A nanobody against a Burkholderiaceae response regulatory domain

The nanobody covers a patch of helices and loops where leucines, cysteines and a methionine lie among charged side chains. This surface belongs to a response regulatory domain-containing protein from Burkholderiaceae. All structures here are predictions, and the binding changes are computed from them rather than measured.

Target: MHDKTVCIIDDEMAMRQSLESLVRSMGVRVRLYASAEAFLEQGRSGPLHCIVCDIQMQRMSGIELLACLRAGRCDVPVIFVTAHPSARRLLEARRLGAMCVLEKPFDPRELVQWLMRALARC

Starting nanobody: QLQLVESGGGLVQAGGSLRLSCTASGSMNAMGWFRQGPGKEREFVASISSSGGSTYYADSVKGRFTISRDNAKNTLYLQMNSLKSEDTAVYYCAAFNAGGIKWFDAHWGKGTRVTVSS

Backbone model:
Amino acid sequence: MHDKTVCIIDDEMAMRQSLESLVRSMGVRVRLYASAEAFLEQGRSGPLHCIVCDIQMQRMSGIELLACLRAGRCDVPVIFVTAHPSARRLLEARRLGAMCVLEKPFDPRELVQWLMRALARC
Amino acid sequence: QLQLVESGGGLVQAGGSLRLSCTASGSMNAMGWFRQGPGKEREFVASISSSGGSTYYADSVKGRFTISRDNAKNTLYLQMNSLKSEDTAVYYCAAFNAGGIKWFDAHWGKGTRVTVSS
């Protein structure tokens, strides 16, 4: 756990901070991004073991980011969070290979279970 | 070193059309277009899979812009129709790679300027 890294991508600062606290409490390293574009602009990502990402963001959506990752042959586990789930978004996320989609507000214990599954795959 | 060189930018009247090109120095997996307007952060425009079979567009350009690629020429295109003043930006070509299994990188061109006048 302590040598694993989770990237958190969400344009809402309160949510980023809440997710950071949760992931750090698991003994996991965290990198924070306010947008999908900021994640892409960092240059080489370094090792990453899971991405927790909001679907609806002002510029690039989480779905669009996932499409870029998979088209670039990156198979990192992606866990989506969203306040506004829809059947279309859920189907597209599944087709692109998202691990799961959690509706905000979600039970933190459910996210921890998915994170443990994601990090065990590495 | 992978190099991406954009071309085709210029001044165009609102309602007009323009086609951007991006030539890569080697074969690439997924590619895309991003743009940065005056005083704004860079934003996603469109992406395309290595085969050209899957495309994604930002809502602001859907129905007006078409991304395509010619893999024999290592060239990416963006056909921009029904241009609006809000499309004024520097347009950047991007190529997406994973080095090894667990990292991801995006390579960027230097950009080509598009100015849409009313």

Numbering is sequential along each chain and follows no antibody scheme. Each mutant is built on and compared with the running best, initially the starting nanobody.

1. This mutant combines A30V, S50D, Y56K and D105T. Binder Ala30 rests on target Ala71, Ser50 grazes target Arg73, Tyr56 hydrogen-bonds to target Glu92 and Arg95, and Asp105 to the backbone of target Arg44. The predicted loss is large. No reliable pose emerges, so the cause is unresolved.

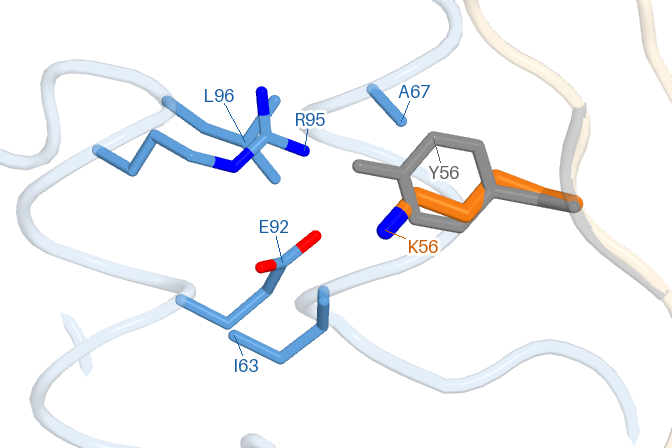
Y56K overlaid on the earlier pose near target Glu92 and Arg95, with the old side chain gray, the new orange and target residues blue. Dashes in these pictures mark polar contacts in a single prediction; the text goes by what most predictions agree on, which may be fewer bonds.

2. K102R replaces a lysine whose backbone hydrogen-bonds to that of target Leu48. It is predicted to boost binding and becomes the running best. Arginine keeps that bond, forms a salt bridge with target Asp75 and lies against target Val76, Pro77, Arg121 and Cys122. These additions probably outweigh the nearby like charge of Arg121.

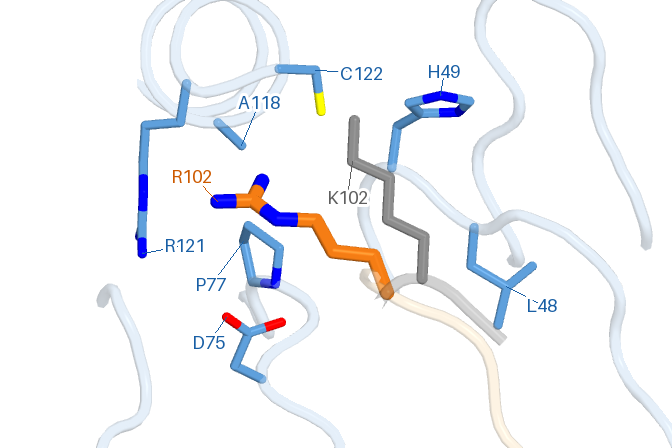
K102R with target Leu48, Asp75 and Arg121.

3. S49W, F96L and A106T alter a serine grazing target Ala71, a phenylalanine against target Leu40 and Cys68, and an alanine backbone-bonded to target Gly43. The modelled interaction gets much weaker. With no dependable pose, crowding and loss of aromatic packing both remain possible explanations.

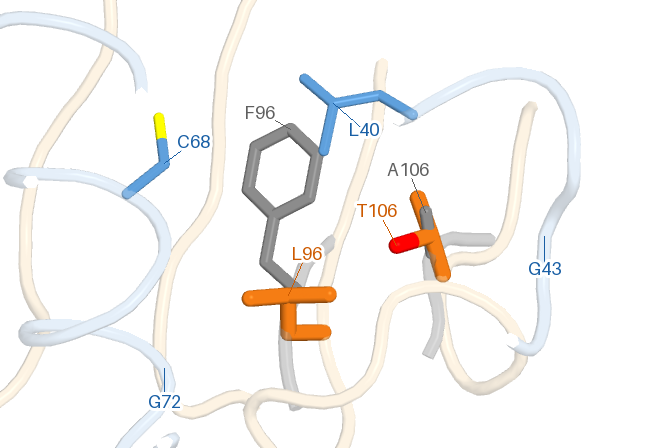
A106T and F96L overlaid on the earlier pose near target Leu40, Gly43 and Cys68.

4. R102Y, F104L and A106L replace the arginine paired with target Asp75, the phenylalanine against target Leu40, Leu69 and Cys74, and the alanine at target Gly43. The mutant underperforms badly in silico and cannot be placed reliably. Removing either the charge or the phenylalanine ring could contribute.

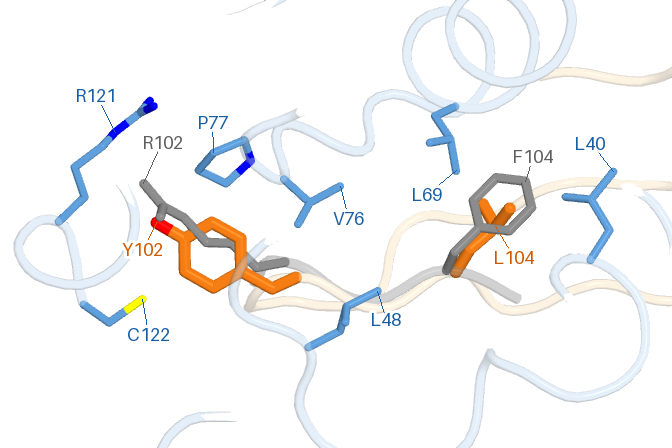
R102Y and F104L with target Leu40, Leu69 and Arg121.

5. N29H, G52S, A98S and D105T come together. Binder Asn29 and Ala98 meet target Gly72, Gly52 has no steady partner, and Asp105 leans on target Arg44. The result is a predicted gain, and all four carry forward. Binder His29 hydrogen-bonds to the backbone of target Gly72, and Ser98 to those of target Gly72 and Arg73. Satisfying this loop's polar backbone may help, though the substitutions are not separated here.

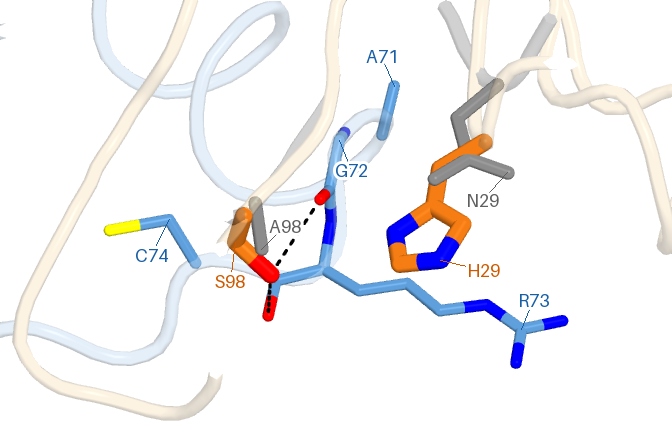
N29H and A98S with target Gly72, Arg73 and Cys74.

6. A30N, S51Y and I101K change an alanine on target Ala71, a serine hydrogen-bonded to target Arg73 and an isoleucine against target Asp75. The mutant is predicted to bind far more weakly. Its placement is uncertain, so crowding by the larger side chains is only a guess.

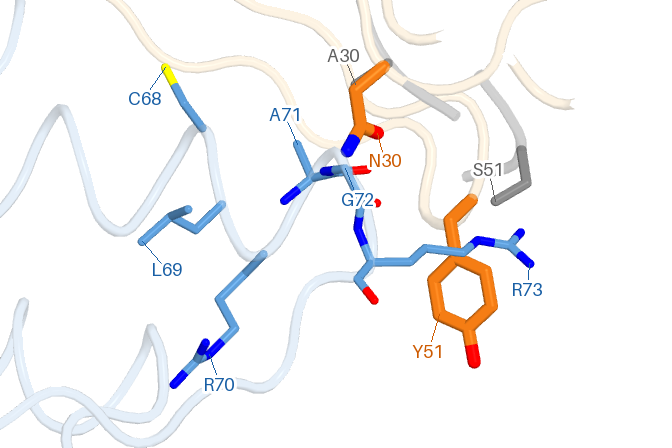
A30N and S51Y overlaid on the earlier pose near target Ala71 and Arg73.

7. I101Y, W103Y and T105E replace the isoleucine at target Asp75, a tryptophan along target Arg44, Gly46 and Pro47, and a threonine against that same arginine. The modelled interaction gets stronger, making this the running best. Binder Glu105 forms a salt bridge with target Arg44, Tyr103 extends its coverage to target Ser45, and Tyr101 brushes target Cys122. Glutamate's length may allow a charge pairing that the original aspartate did not make.

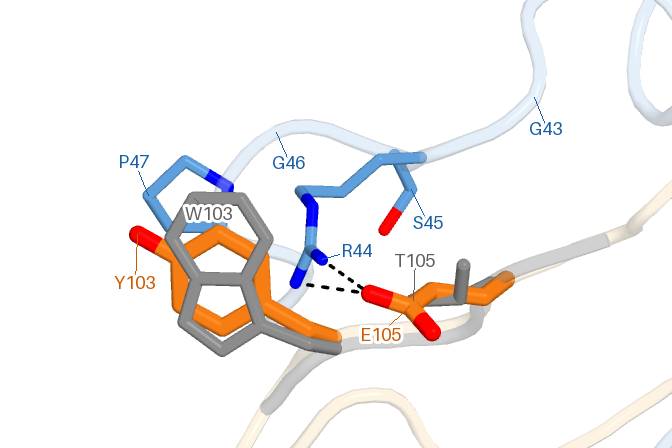
W103Y and T105E with target Arg44 through Pro47.

8. E105Q neutralizes the glutamate paired with target Arg44. It is predicted to diminish binding. Glutamine still lies against the arginine, but the salt bridge goes, as does a hydrogen bond between binder Phe104 and target Ser45. Since glutamine and glutamate are similar in size, charge probably makes the difference.

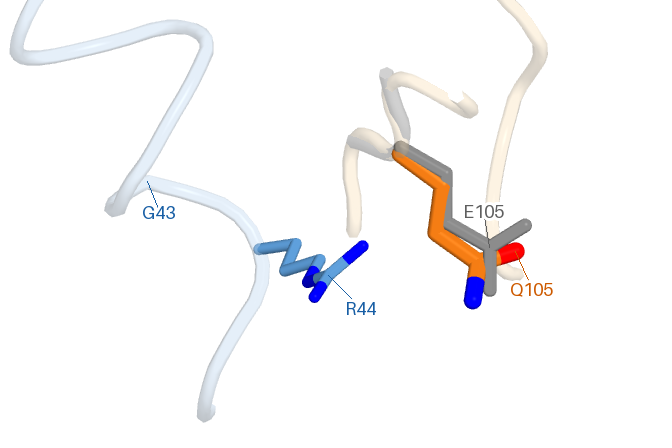
E105Q with target Gly43 and Arg44.

9. This mutant carries S49D, Y56F, N97P and Y101D. Binder Tyr56 hydrogen-bonds to target Glu92 and Arg95, while the others skim target Ala71, Gly72 and Cys122, respectively. A large predicted loss follows, with no trustworthy pose. The missing hydroxyl, added charges or proline's backbone constraint could each matter.

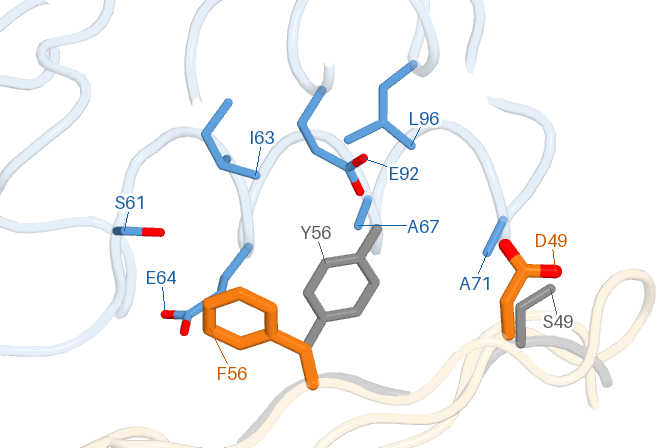
Y56F and S49D overlaid on the earlier pose near target Ala71 and Glu92.

10. S49R puts a long, charged side chain where serine grazes target Ala71. The modelled interaction becomes much weaker. Arginine makes fuller contact with that alanine, but binder Ala106 loses its packing and Trp108 its hydrogen bond at target Leu40. The extra bulk may shift the nanobody on the surface.

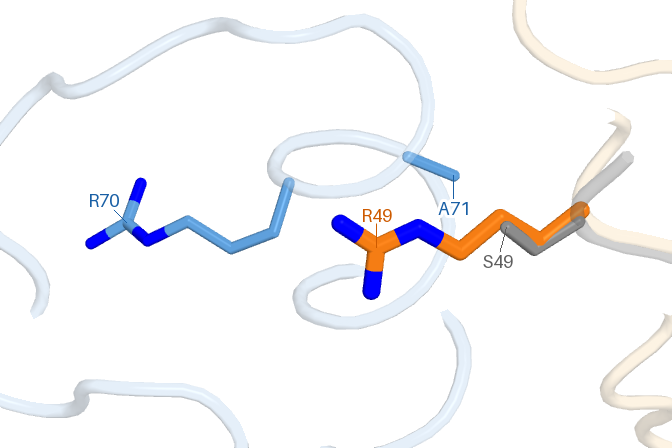
S49R with target Arg70 and Ala71.

11. H29Q, S50F, Y103E and E105T affect the histidine on target Arg73, a serine without steady contacts, and the tyrosine and glutamate on the target's Arg44 loop. The mutant is predicted to bind much more weakly. Binder Glu103 covers only target Gly46 and Pro47, and Thr105 cannot make the salt bridge. A looser hold on this loop is a plausible cause.

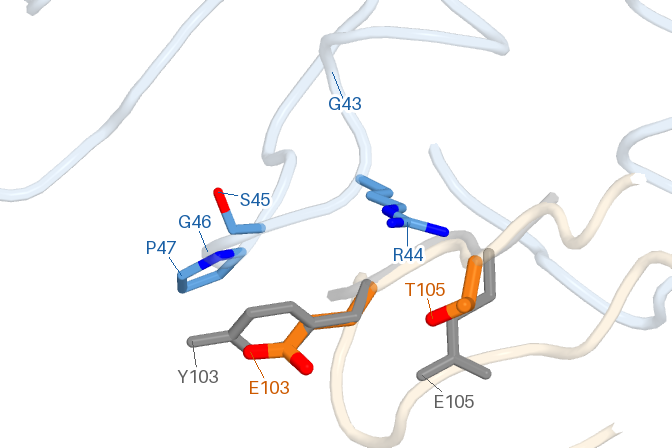
Y103E and E105T with target Arg44 through Pro47.

12. S47N, F96M, Y103N and F104M replace a serine brushing target Cys68 and three aromatics spanning target Leu40, Cys68, Leu69 and the Arg44 loop. Predicted binding falls sharply, and no convincing pose is found. Flexible or small side chains may stand in poorly for flat rings.

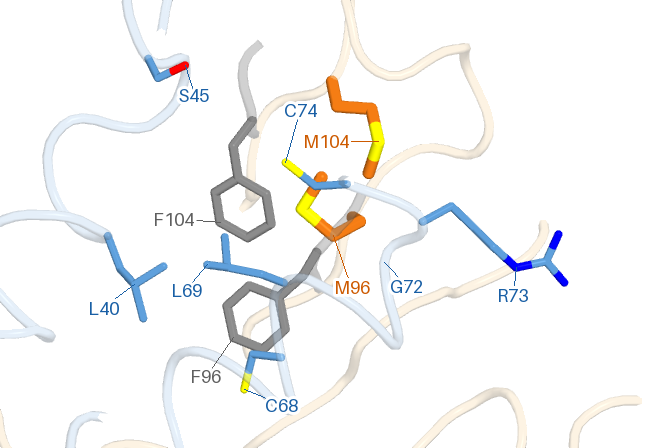
F104M and F96M overlaid on the earlier pose near target Leu40, Cys68 and Leu69.

13. G99L adds a side chain where glycine just reaches target Arg44. The mutant underperforms in silico. Leucine packs against the arginine, so the contacts do not explain the loss; perhaps the binder's loop needs glycine's flexibility.

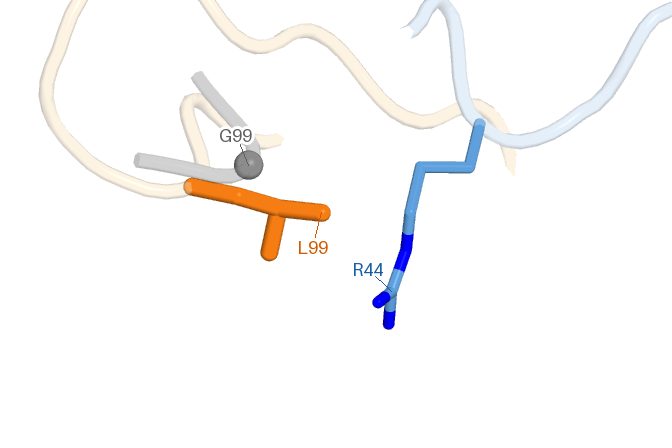
G99L with target Arg44.

14. F104E replaces the ring lying among target Phe39, Leu40, Leu69 and Cys74. It is predicted to diminish binding greatly, leaving no reliable pose. Glutamate presumably gives up hydrophobic packing and brings a charge that is costly to bury.

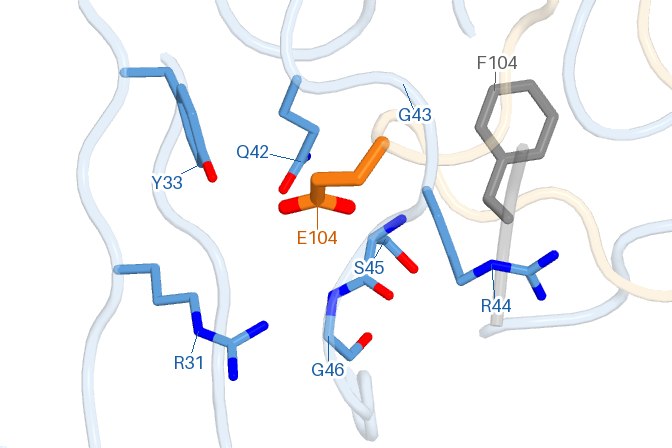
F104E overlaid on the earlier pose with target Gly43, Arg44 and Ser45.

15. H29M, S47Y, Y101I and Y103N change residues that respectively rest on target Arg73, graze target Cys68, brush target Cys122 and line the target's Arg44 loop. The predicted loss is large. Binder Tyr47 hydrogen-bonds to the backbone of target Ala67 and Cys68, but Asn103 no longer reaches target Arg44 or Ser45, and binder Tyr56 loses its bond to target Glu92. Those losses may outweigh the new bonds.

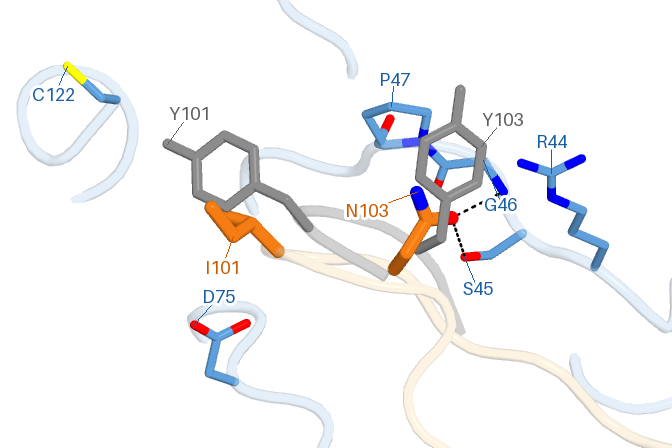
Y103N and Y101I with target Gly46, Pro47 and Asp75.

16. H29N restores the original asparagine where histidine lies against target Arg73. The modelled interaction gets weaker. Asparagine touches both target Gly72 and Arg73, so the contacts offer no clear reason, but the reversal suggests that histidine contributes to mutant 5's gain.

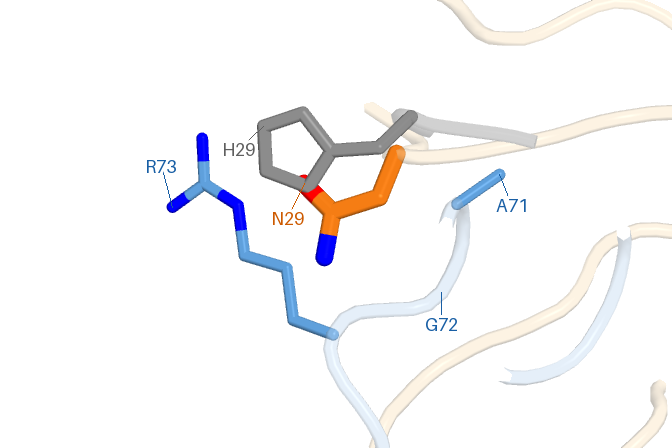
H29N with target Gly72 and Arg73.

17. S47T adds a methyl group to the serine grazing target Cys68. The mutant is predicted to bind more tightly and is kept. Threonine settles against target Ala67, perhaps filling a small gap. Elsewhere, binder His29 regains its hydrogen bond to target Gly72, while binder Glu41 loses its salt bridge to target Arg59.

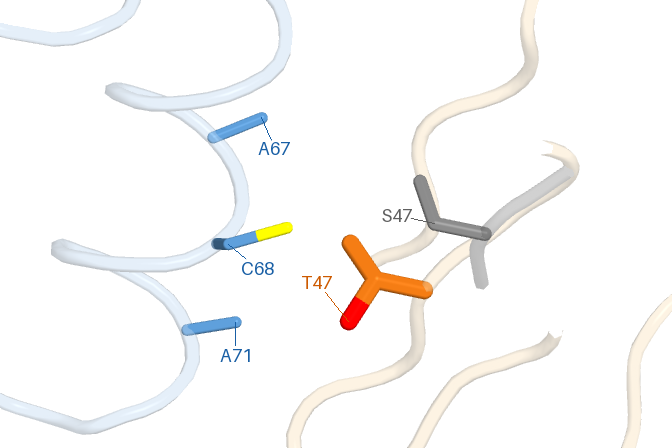
S47T with target Ala67, Cys68 and Ala71.

Mutant 17 is the best overall and is predicted to bind far more tightly than the start. It carries N29H, S47T, G52S, A98S, I101Y, K102R, W103Y and D105E.

Final nanobody: QLQLVESGGGLVQAGGSLRLSCTASGSMHAMGWFRQGPGKEREFVATISSSSGSTYYADSVKGRFTISRDNAKNTLYLQMNSLKSEDTAVYYCAAFNSGGYRYFEAHWGKGTRVTVSS

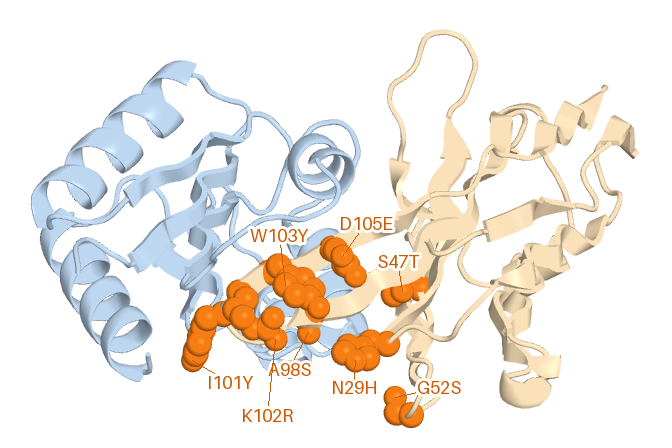
The final complex, with the target pale blue, the binder pale orange and side chains that differ from the start as orange spheres.

The predictions favor an aromatic center with polar contacts around it. Binder Phe104 covers target Leu40, Leu69 and Cys74, with binder Phe96 nearby on target Cys68. Along the target's Arg44 loop, they favor a negatively charged glutamate at binder position 105, and at the target's Gly72 loop, histidine over asparagine at binder position 29. Binder Tyr56, Phe96, Ser98 and Tyr103 make contacts that look worth keeping, although none is tested alone.

Arginine is favored over lysine at binder position 102, but its role is uncertain: in the final model, binder Tyr101 makes the backbone bond to target Leu48 instead. Compact side chains suit the target helix bearing Ala67 and Ala71, with threonine at binder position 47 and serine at 49. The predictions argue against a charge at 104, arginine at 49, leucine in place of the binder's Gly99, and neutralizing its Glu105.